Our target is the NadR/Ttd14 AAA domain-containing protein.

Here is its sequence: MTRLRRVVITGSESVGKTTLGLQLAAHYHVLCVPEYVREFTRLKGTPPVLADREGLARGQASYEDEYIDRSRALGNTLLLHDTDLVSNVAYSHHYFGDCPPALEALAIARRADHYLLLDIDVPWIADGVRDRGDRREEMHTLFVTTLDRLGAPYTIVRGDWPERLSIATNLIDTLLSSPPSPFNLADHE

And here is the starting minibinder: SRLEAALAYLLNYFQIALMAAEDGGVDDVTPFLGGGEATEALVERFGQPLTNFDPDHSREQLEALLDERPDAPPEVREQVRRLFDRFIEAAERR

Computed backbone of the complex, before any changes:
């Protein structure tokens, strides 16, 4: 029986996560979980605030479960995510200065099989805004720290667009070719 | 049904494409879907003779999705409609 592998596309805002997600989903003929906070914001009518963090996390989990169920019903072996709960931990520290321990625990419990962390090495500042680059660097550092601290395996996706796509597809091809984890067989290593 | 499965992929991709276009980094989503051939390929892969497929209901689902994404550029919204029309035409030919 083939296990569903989950790969999350994560990183700072405005680094092309959603575009990569579309490209990968179409390439592999699989679903991509859209960024849940966009749906939350649409339904609420205003951006999330501190008090919304727990409701946002529960809704994100339910949204992910819906797409997992759909993917299994379609017979897919891969599901892509545009962000996840581990990503939300990084966002929580960035925007609010902390993250509730319950949210971190939920993020750990729901970790994906692998994370594609988009780098900020391609300058976005071609638009001429002189103060945008340093916010991206701080957030990138928070993502690296959060992924490391929560034990989320990741690959940094860097370079121009063709290089980023190549890194992502090579990672996913390797993941899909790997045998099931020994922990799934209850073997003790 | 199998055409409903194909539609689920297509609507998912359209949702993501519209969101990507709202971010301002994408003004032509057609290449990501194989220049339109991907929509027809979904019908071929999942399509069967129609018994319960309702193209008017499926178009209502598309328009609801578009209504959720009003900030997407008009040209991307029109690309999405054209790709959907190709899917429907291919499904109706089966």
């Amino acid at each position: 029986m083939t296990r569903l592998r989950r790969v999350v596309i994560t990183g700072s805002e405005s680094v092309g996560k959603t575009t990569l997600g579309l490209q990968l989903a179409a390439h592999y003929h699989v679903l991509c979980v859209p960024e849940y906070v966009r749906e939350f914001t649409r339904l609420k009518g205003t951006p999330p605030v501190l008090a919304d963090r727990e409701g946002l996390a529960r809704g994100q989990a339910s949204y992910e479960d819906e797409y997992i169920d759909r993917s299994r019903a379609l017979g897919n072996t891969l599901l892509l995510h545009d962000t996840d709960l581990v990503s939300n931990v990084a966002y929580s520290h960035h925007y609010f200065g902390d993250c509730p321990p319950a949210l971190e625990a939920l993020a750990i419990a729901r970790r994906a099989d692998h994370y594609l962390l988009l780098d900020i090495d391609v300058p976005w500042i071609a638009d001429g805004v002189r103060d945008r680059g340093d916010r991206r660097e701080e957030m990138h550092t928070l993502f690296v720290t959060t992924l490391d601290r929560l034990g989320a395996p990741y690959t940094i996706v860097r370079g121009d667009w063709p290089e980023r796509l190549s890194i992502a597809t090579n990672l996913i091809d390797t993941l899909l070719s790997s045998p099931p984890s020994p922990f799934n067989l209850a073997d003790h290593e | 049904s199998r055409l409903e499965a194909a539609l689920a992929y297509l609507l998912n991709y359209f949702q993501i494409a519209l969101m990507a276009a709202e971010d301002g980094g994408v003004d032509d989503v057609t290449p990501f879907l194989g220049g339109g051939e991907a929509t027809e390929a979904l019908v071929e892969r999942f399509g069967q003779p129609l018994t319960n497929f309702d193209p008017d209901h499926s178009r209502e689902q598309l328009e609801a999705l578009l209504d959720e994404r009003p900030d997407a550029p008009p040209e991307v919204r029109e690309q999405v409609r054209r790709l959907f029309d190709r899917f429907i035409e291919a499904a109706e030919r089966r």

Every structure and effect on binding here is a computed guess, presumably reasonable, but not a measurement.

We begin with A5D, Y9L and F32V in the binder. On the target, A5 grazes L74; Y9 rests against H29, V30, L31 and L74 and hydrogen-bonds to N76; F32 covers T19, L22 and Q23. Introduced into this binder, the substitutions are predicted to improve binding. D5 now leans on the target's L74, L9 keeps H29, V30 and L31, and V32 keeps T19 and L22. Smaller hydrophobic side chains may fit more easily, though we cannot apportion credit. All three carry forward as our baseline.

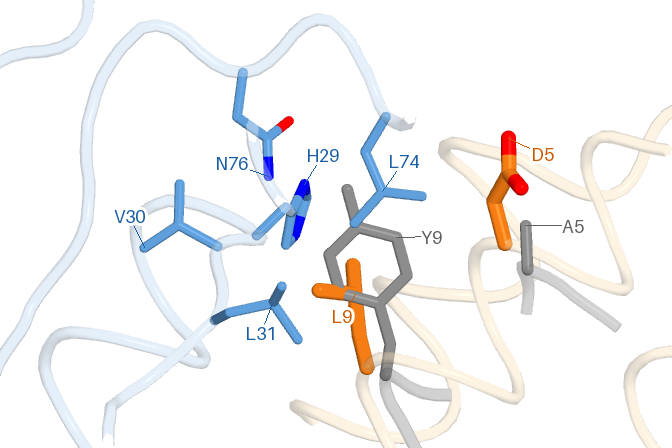
Y9L and A5D, with old side chains gray, new ones orange, and target residues H29, V30, L31, L74 and N76 blue. Throughout, dashed lines are the polar contacts of just the one model drawn; the text follows the consensus of the predictions, so the two can differ.

Next come L9Y, D23E and A41N. L9 touches the target's H29, V30 and L31, D23 forms a salt bridge with its R38, and A41 brushes its H29. Following these substitutions, we expect the target to be bound worse than by the baseline. Tyrosine regains the target's L74 and N76, while N41 finds no steady partner. E23 keeps the bridge but approaches the target's E35, so repulsion may contribute.

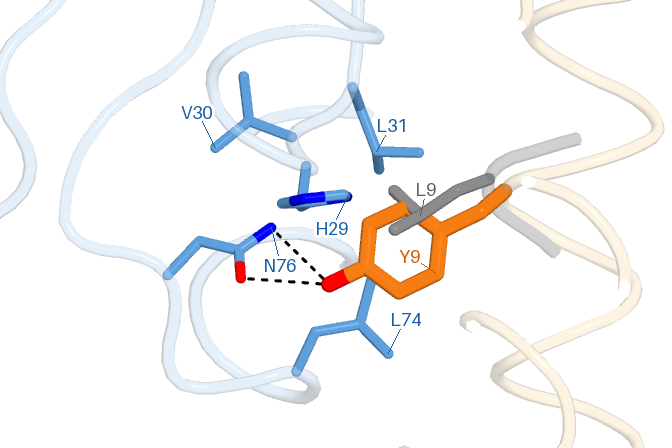
L9Y beside target residues H29, V30, L31, L74 and N76.

Now pair D23E with R45E. D23 bridges to the target's R38, and R45, on binder helix 3, lies against its H29. What this pair produces is far weaker predicted binding. The bridge survives, but E45 hardly reaches H29. Losing that packing or reversing the charge could matter, though neither substitution is tested alone.

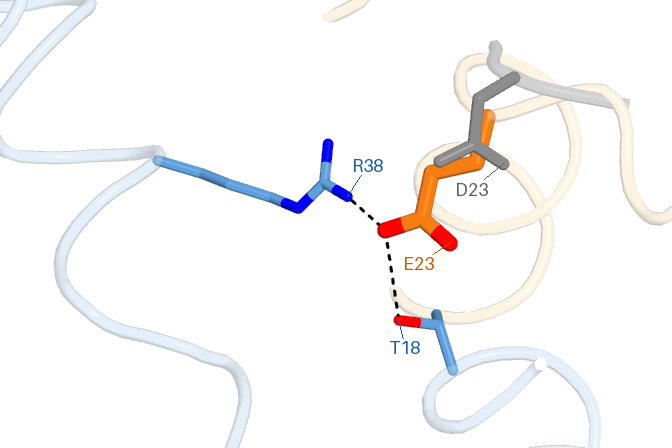
D23E with target residues T18 and R38.

Another mutant combines L9Y, D23S and R45K, where the old residues meet the target's H29 to L31 loop, R38 and H29, respectively. Relative to the baseline, it sharply lowers predicted affinity. No reliable pose emerges, so we cannot read new contacts. Serine cannot form a salt bridge, which is one possible cost.

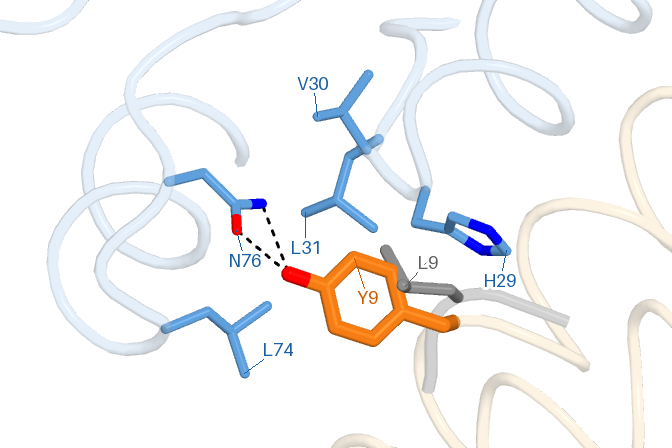
L9Y with the target's H29, V30, L31, L74 and N76.

Consider Y13F with A38S. Y13 lies across the target's L22, A25 and A26 and hydrogen-bonds to the backbone of its A25 and V30; A38 skims its A26. Judged against the baseline, the pair confers diminished binding in the prediction. F13 retains L22 and A26 but has no hydroxyl for those bonds, and S38 makes no lasting contact. Either loss might loosen this patch.

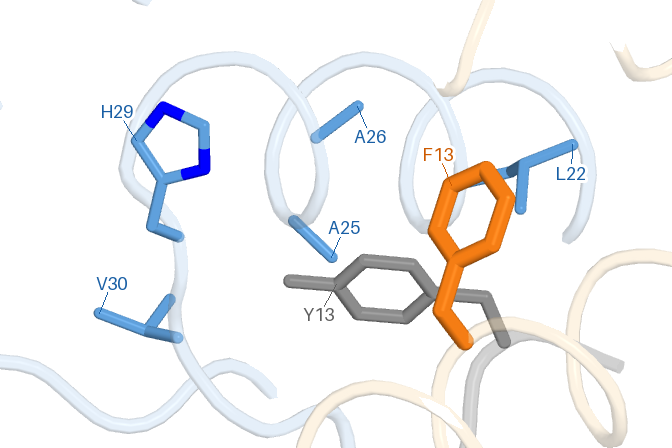
Y13F among target residues L22, A25, A26 and V30.

E22Y, P31V and A38Q alter residues that only graze the target's R42, Q23 and A26, respectively. Computed against the baseline, the outcome is strongly negative for binding. The complex has no dependable arrangement, and such faint original contacts do not explain why.

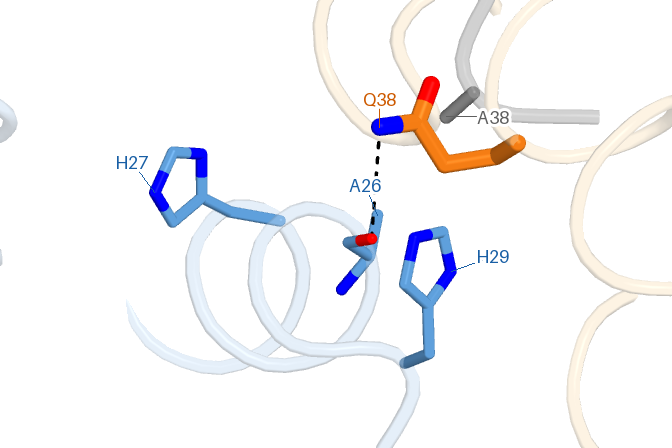
A38Q near target residues A26, H27 and H29.

Along binder helix 1, take Y13F, I16N and A20S. On the target, Y13 holds the patch around A25, I16 nestles against L22, C32 and P34, and A20 meets T18. When introduced together, they greatly impair modelled binding. N16 hydrogen-bonds to the target's C32 backbone and S20 to its T19, but the packing at position 16 disappears and F13 keeps only A26. The new bonds probably cannot repay the lost hydrophobic contact.

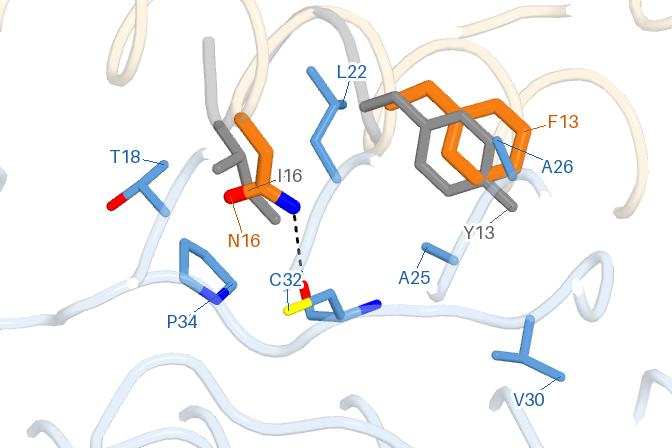
Y13F and I16N with target residues L22, A25, A26, C32 and P34.

Suppose Y13F comes with I16M instead, again replacing two residues that share the target's L22. After these substitutions, the target is predicted to be bound about as well as by the baseline, which we keep. The pose shifts, and M16 adds the target's T18 and G21 to isoleucine's contacts. A flexible hydrophobic side chain seems acceptable here, and the hydroxyl at position 13 is dispensable in this combination.

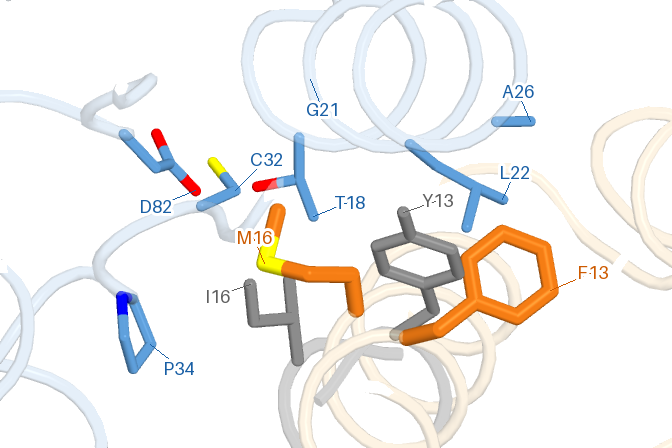
I16M and Y13F with target residues T18, G21, L22, A26, C32 and P34.

We turn to D28I and L42M. D28, on binder helix 2, has no steady partner, while L42 touches the target's H29. Starting from the baseline, this pair raises predicted affinity. I28 settles against the target's T19, Q23 and W161, and M42 keeps H29. The pose shifts, costing the binder's Y13 its hydrogen bonds but bringing its A17 onto the target's L22. The new hydrophobic patch is a plausible cause, although M42 may contribute. Both substitutions join the baseline.

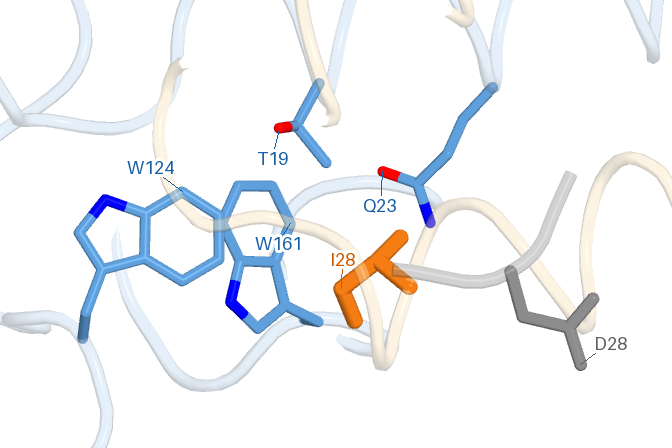
D28I with target residues T19, Q23, W124 and W161.

Next are M19Q, A38S and F46Y. M19 lies against the target's P34 and R38, with a backbone hydrogen bond to the latter; A38 touches its A26, and F46 its L74. Judged against the new baseline, they confer greatly diminished predicted binding. Q19 keeps only the R38 packing, S38 disengages, and Y46 just skims the target's N76. Added polarity seems to cost three nonpolar contacts at once.

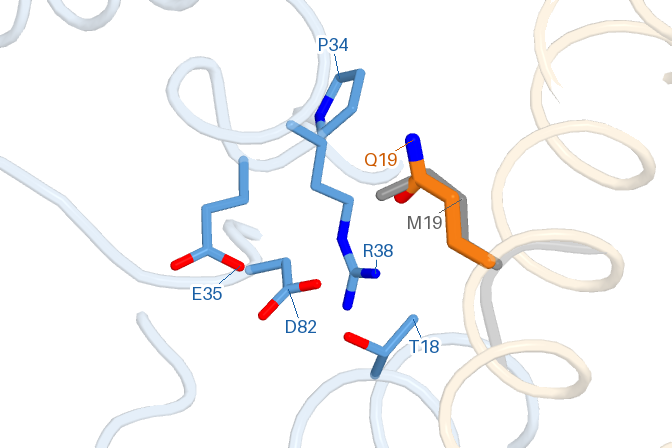
M19Q beside target residues P34, E35 and R38.

What about A8Y, I16H and V32N? On the target, A8 meets R70, I16 meets L22, C32 and P34, and V32 meets L22 and Q23. The computed comparison with the baseline comes out negative for binding. Yet H16 and N32 keep those partners, and Y8 adds the target's L31 and Y67 and a hydrogen bond to its E66. The contacts alone do not explain this; burying polar groups against L22 may be costly.

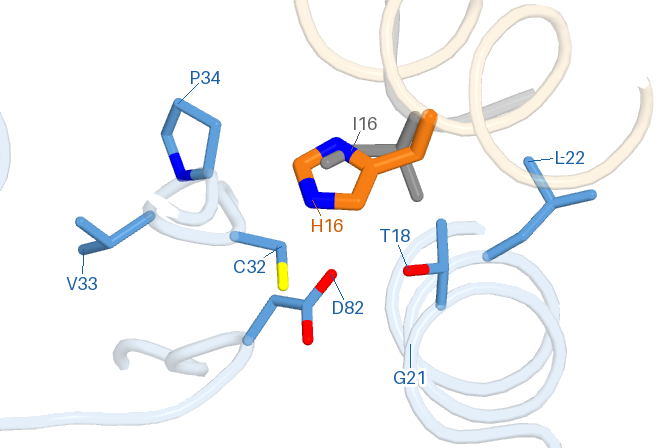
I16H among target residues L22, C32 and P34.

Now take Y13H, I16A and F46L. Y13 covers the target's L22, A25 and A26, I16 its L22, C32 and P34, and F46 its L74. Placed in this binder, the substitutions are expected to impair binding severely. No trustworthy pose is found. All three side chains shrink, so lost hydrophobic surface is a reasonable suspicion.

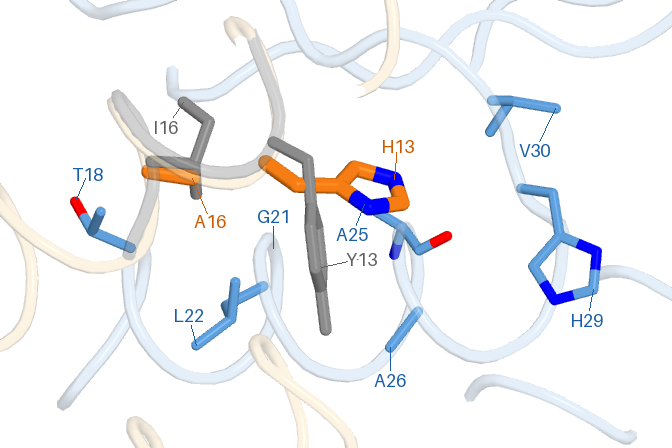
Y13H and I16A with target residues T18, L22, A25 and A26.

Here M19Q comes with A41Q. M19 contacts the target's P34 and R38, and A41 sits against its H29. Following this pair, the target should be bound worse than by the baseline, according to the prediction. The pose shifts, Q19 loses P34 and the backbone hydrogen bond, and Q41 leaves H29. Glutamine may be a poor match for either ring.

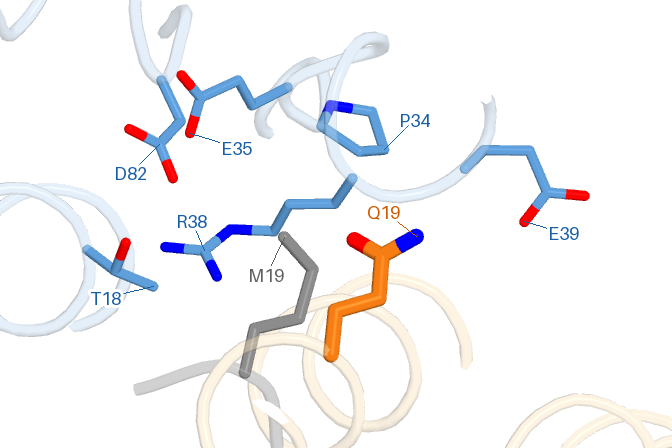
M19Q with target residues P34, E35, R38 and E39.

Consider L9W, I16Q and E68T. L9 touches the target's V30 and L31, I16 its L22, C32 and P34, and E68 its R42, close to its like-charged E39. What these produce is much weaker modelled binding. The binder's placement becomes uncertain. Bulk at position 9 or polarity at 16 could outweigh any relief from repulsion.

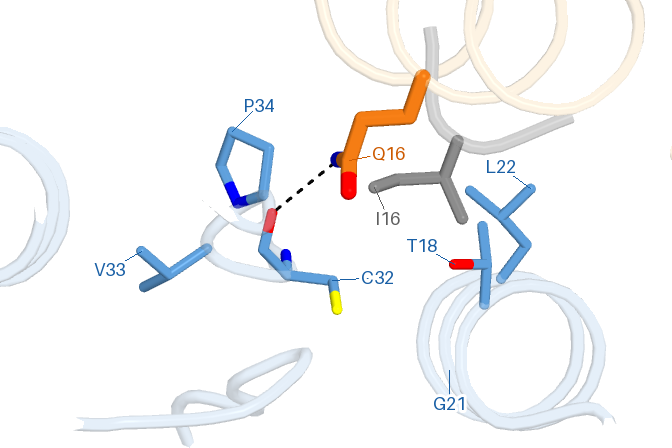
I16Q beside target residues L22, C32 and P34.

Then we have G25N, R45K and P49I. G25 brushes the target's T19 and W124, R45 hydrogen-bonds to its N76 and the backbone of its H29 and L74, and P49 has no stable contact. Against the baseline, this mutant lowers expected affinity substantially. We get no reliable pose. Lysine may fail to reproduce arginine's spread of hydrogen bonds, and replacing glycine and proline could disturb the binder's shape.

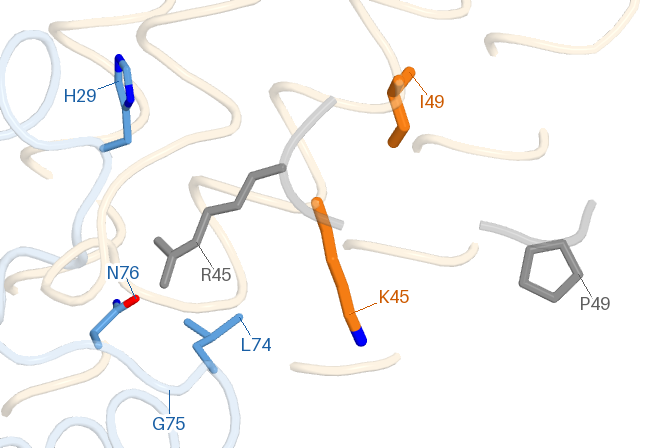
R45K and P49I with target residues H29, L74, G75 and N76.

Back on binder helix 1 are Y13R, M19L and D23N. Y13 rests on the target's L22, A25 and A26, M19 on its P34 and R38, and D23 pairs with that arginine. Compared with the baseline, the trio confers far poorer predicted binding. Its contacts are too uncertain to read, but putting charge on a nonpolar patch while removing a salt bridge seems unfavorable.

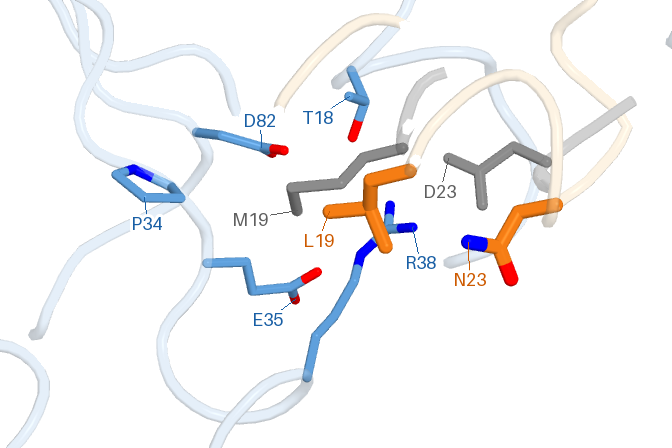
M19L and D23N with target residues P34, E35 and R38.

Now M19Q and A41Q come with V26A. M19 touches the target's P34 and R38, A41 its H29, and V26 has no steady partner. Computed against the baseline, the result is negative for binding. Q19 keeps only the R38 packing, and the binder's A26 and Q41 make no lasting contact. Its M42 and R45 also let go of the target's H29, suggesting a looser hold on that loop.

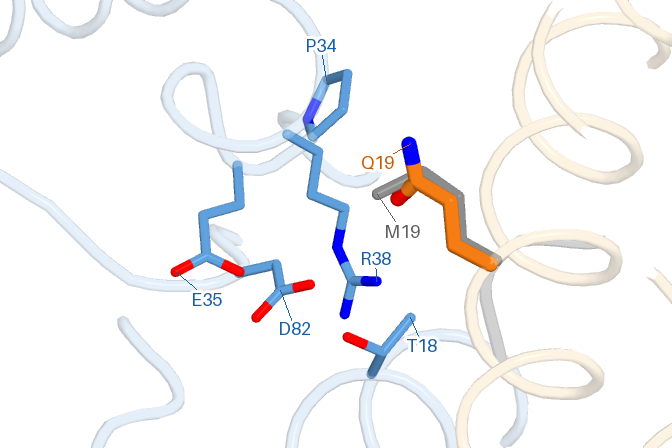
M19Q near target residues T18, P34 and R38.

The best design overall therefore carries A5D, Y9L, D28I, F32V and L42M. Its interface is modelled with confidence, and it is predicted to bind far better than the start.

Here is its sequence: SRLEDALALLLNYFQIALMAAEDGGVDIVTPVLGGGEATEAMVERFGQPLTNFDPDHSREQLEALLDERPDAPPEVREQVRRLFDRFIEAAERR

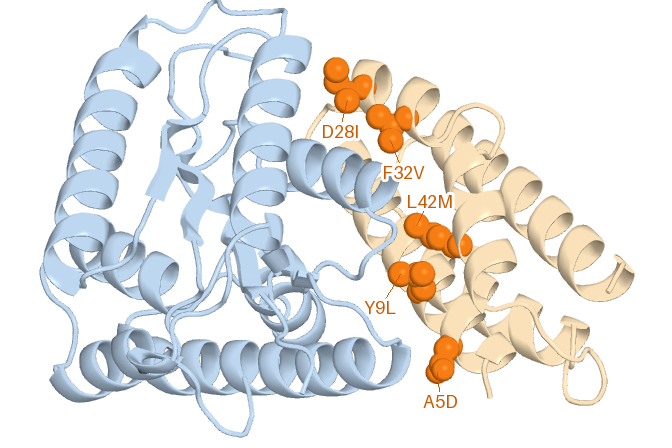
The whole final complex, with the target pale blue, the binder pale orange, and side chains that differ from the start as orange spheres.

So what does this target want? Bearing in mind that no substitution is tested alone, the predictions favor a hydrophobic face on binder helix 1: leucine at 9 against the target's V30 and L31, an aromatic ring at 13 over its L22 and A26, isoleucine or perhaps methionine at 16 between its L22 and P34, and methionine at 19 on its P34. Polar contacts accompany that face, with the binder's N12 bonding to the target's C32 backbone, and its E22 and D23 pairing with the target's R38.

On helix 2, they favor isoleucine at 28, reaching the target's W161, and a compact valine at 32. On helix 3, they favor alanines at 38 and 41, methionine at 42, phenylalanine at 46, and arginine at 45 to bond with the target's loops. They disfavor combinations that put polar side chains at 16, 19, 38 or 41, bulky rings at 9, or replacements for D23 and R45. In these predictions, an extra hydrogen bond is a poor trade for hydrophobic packing.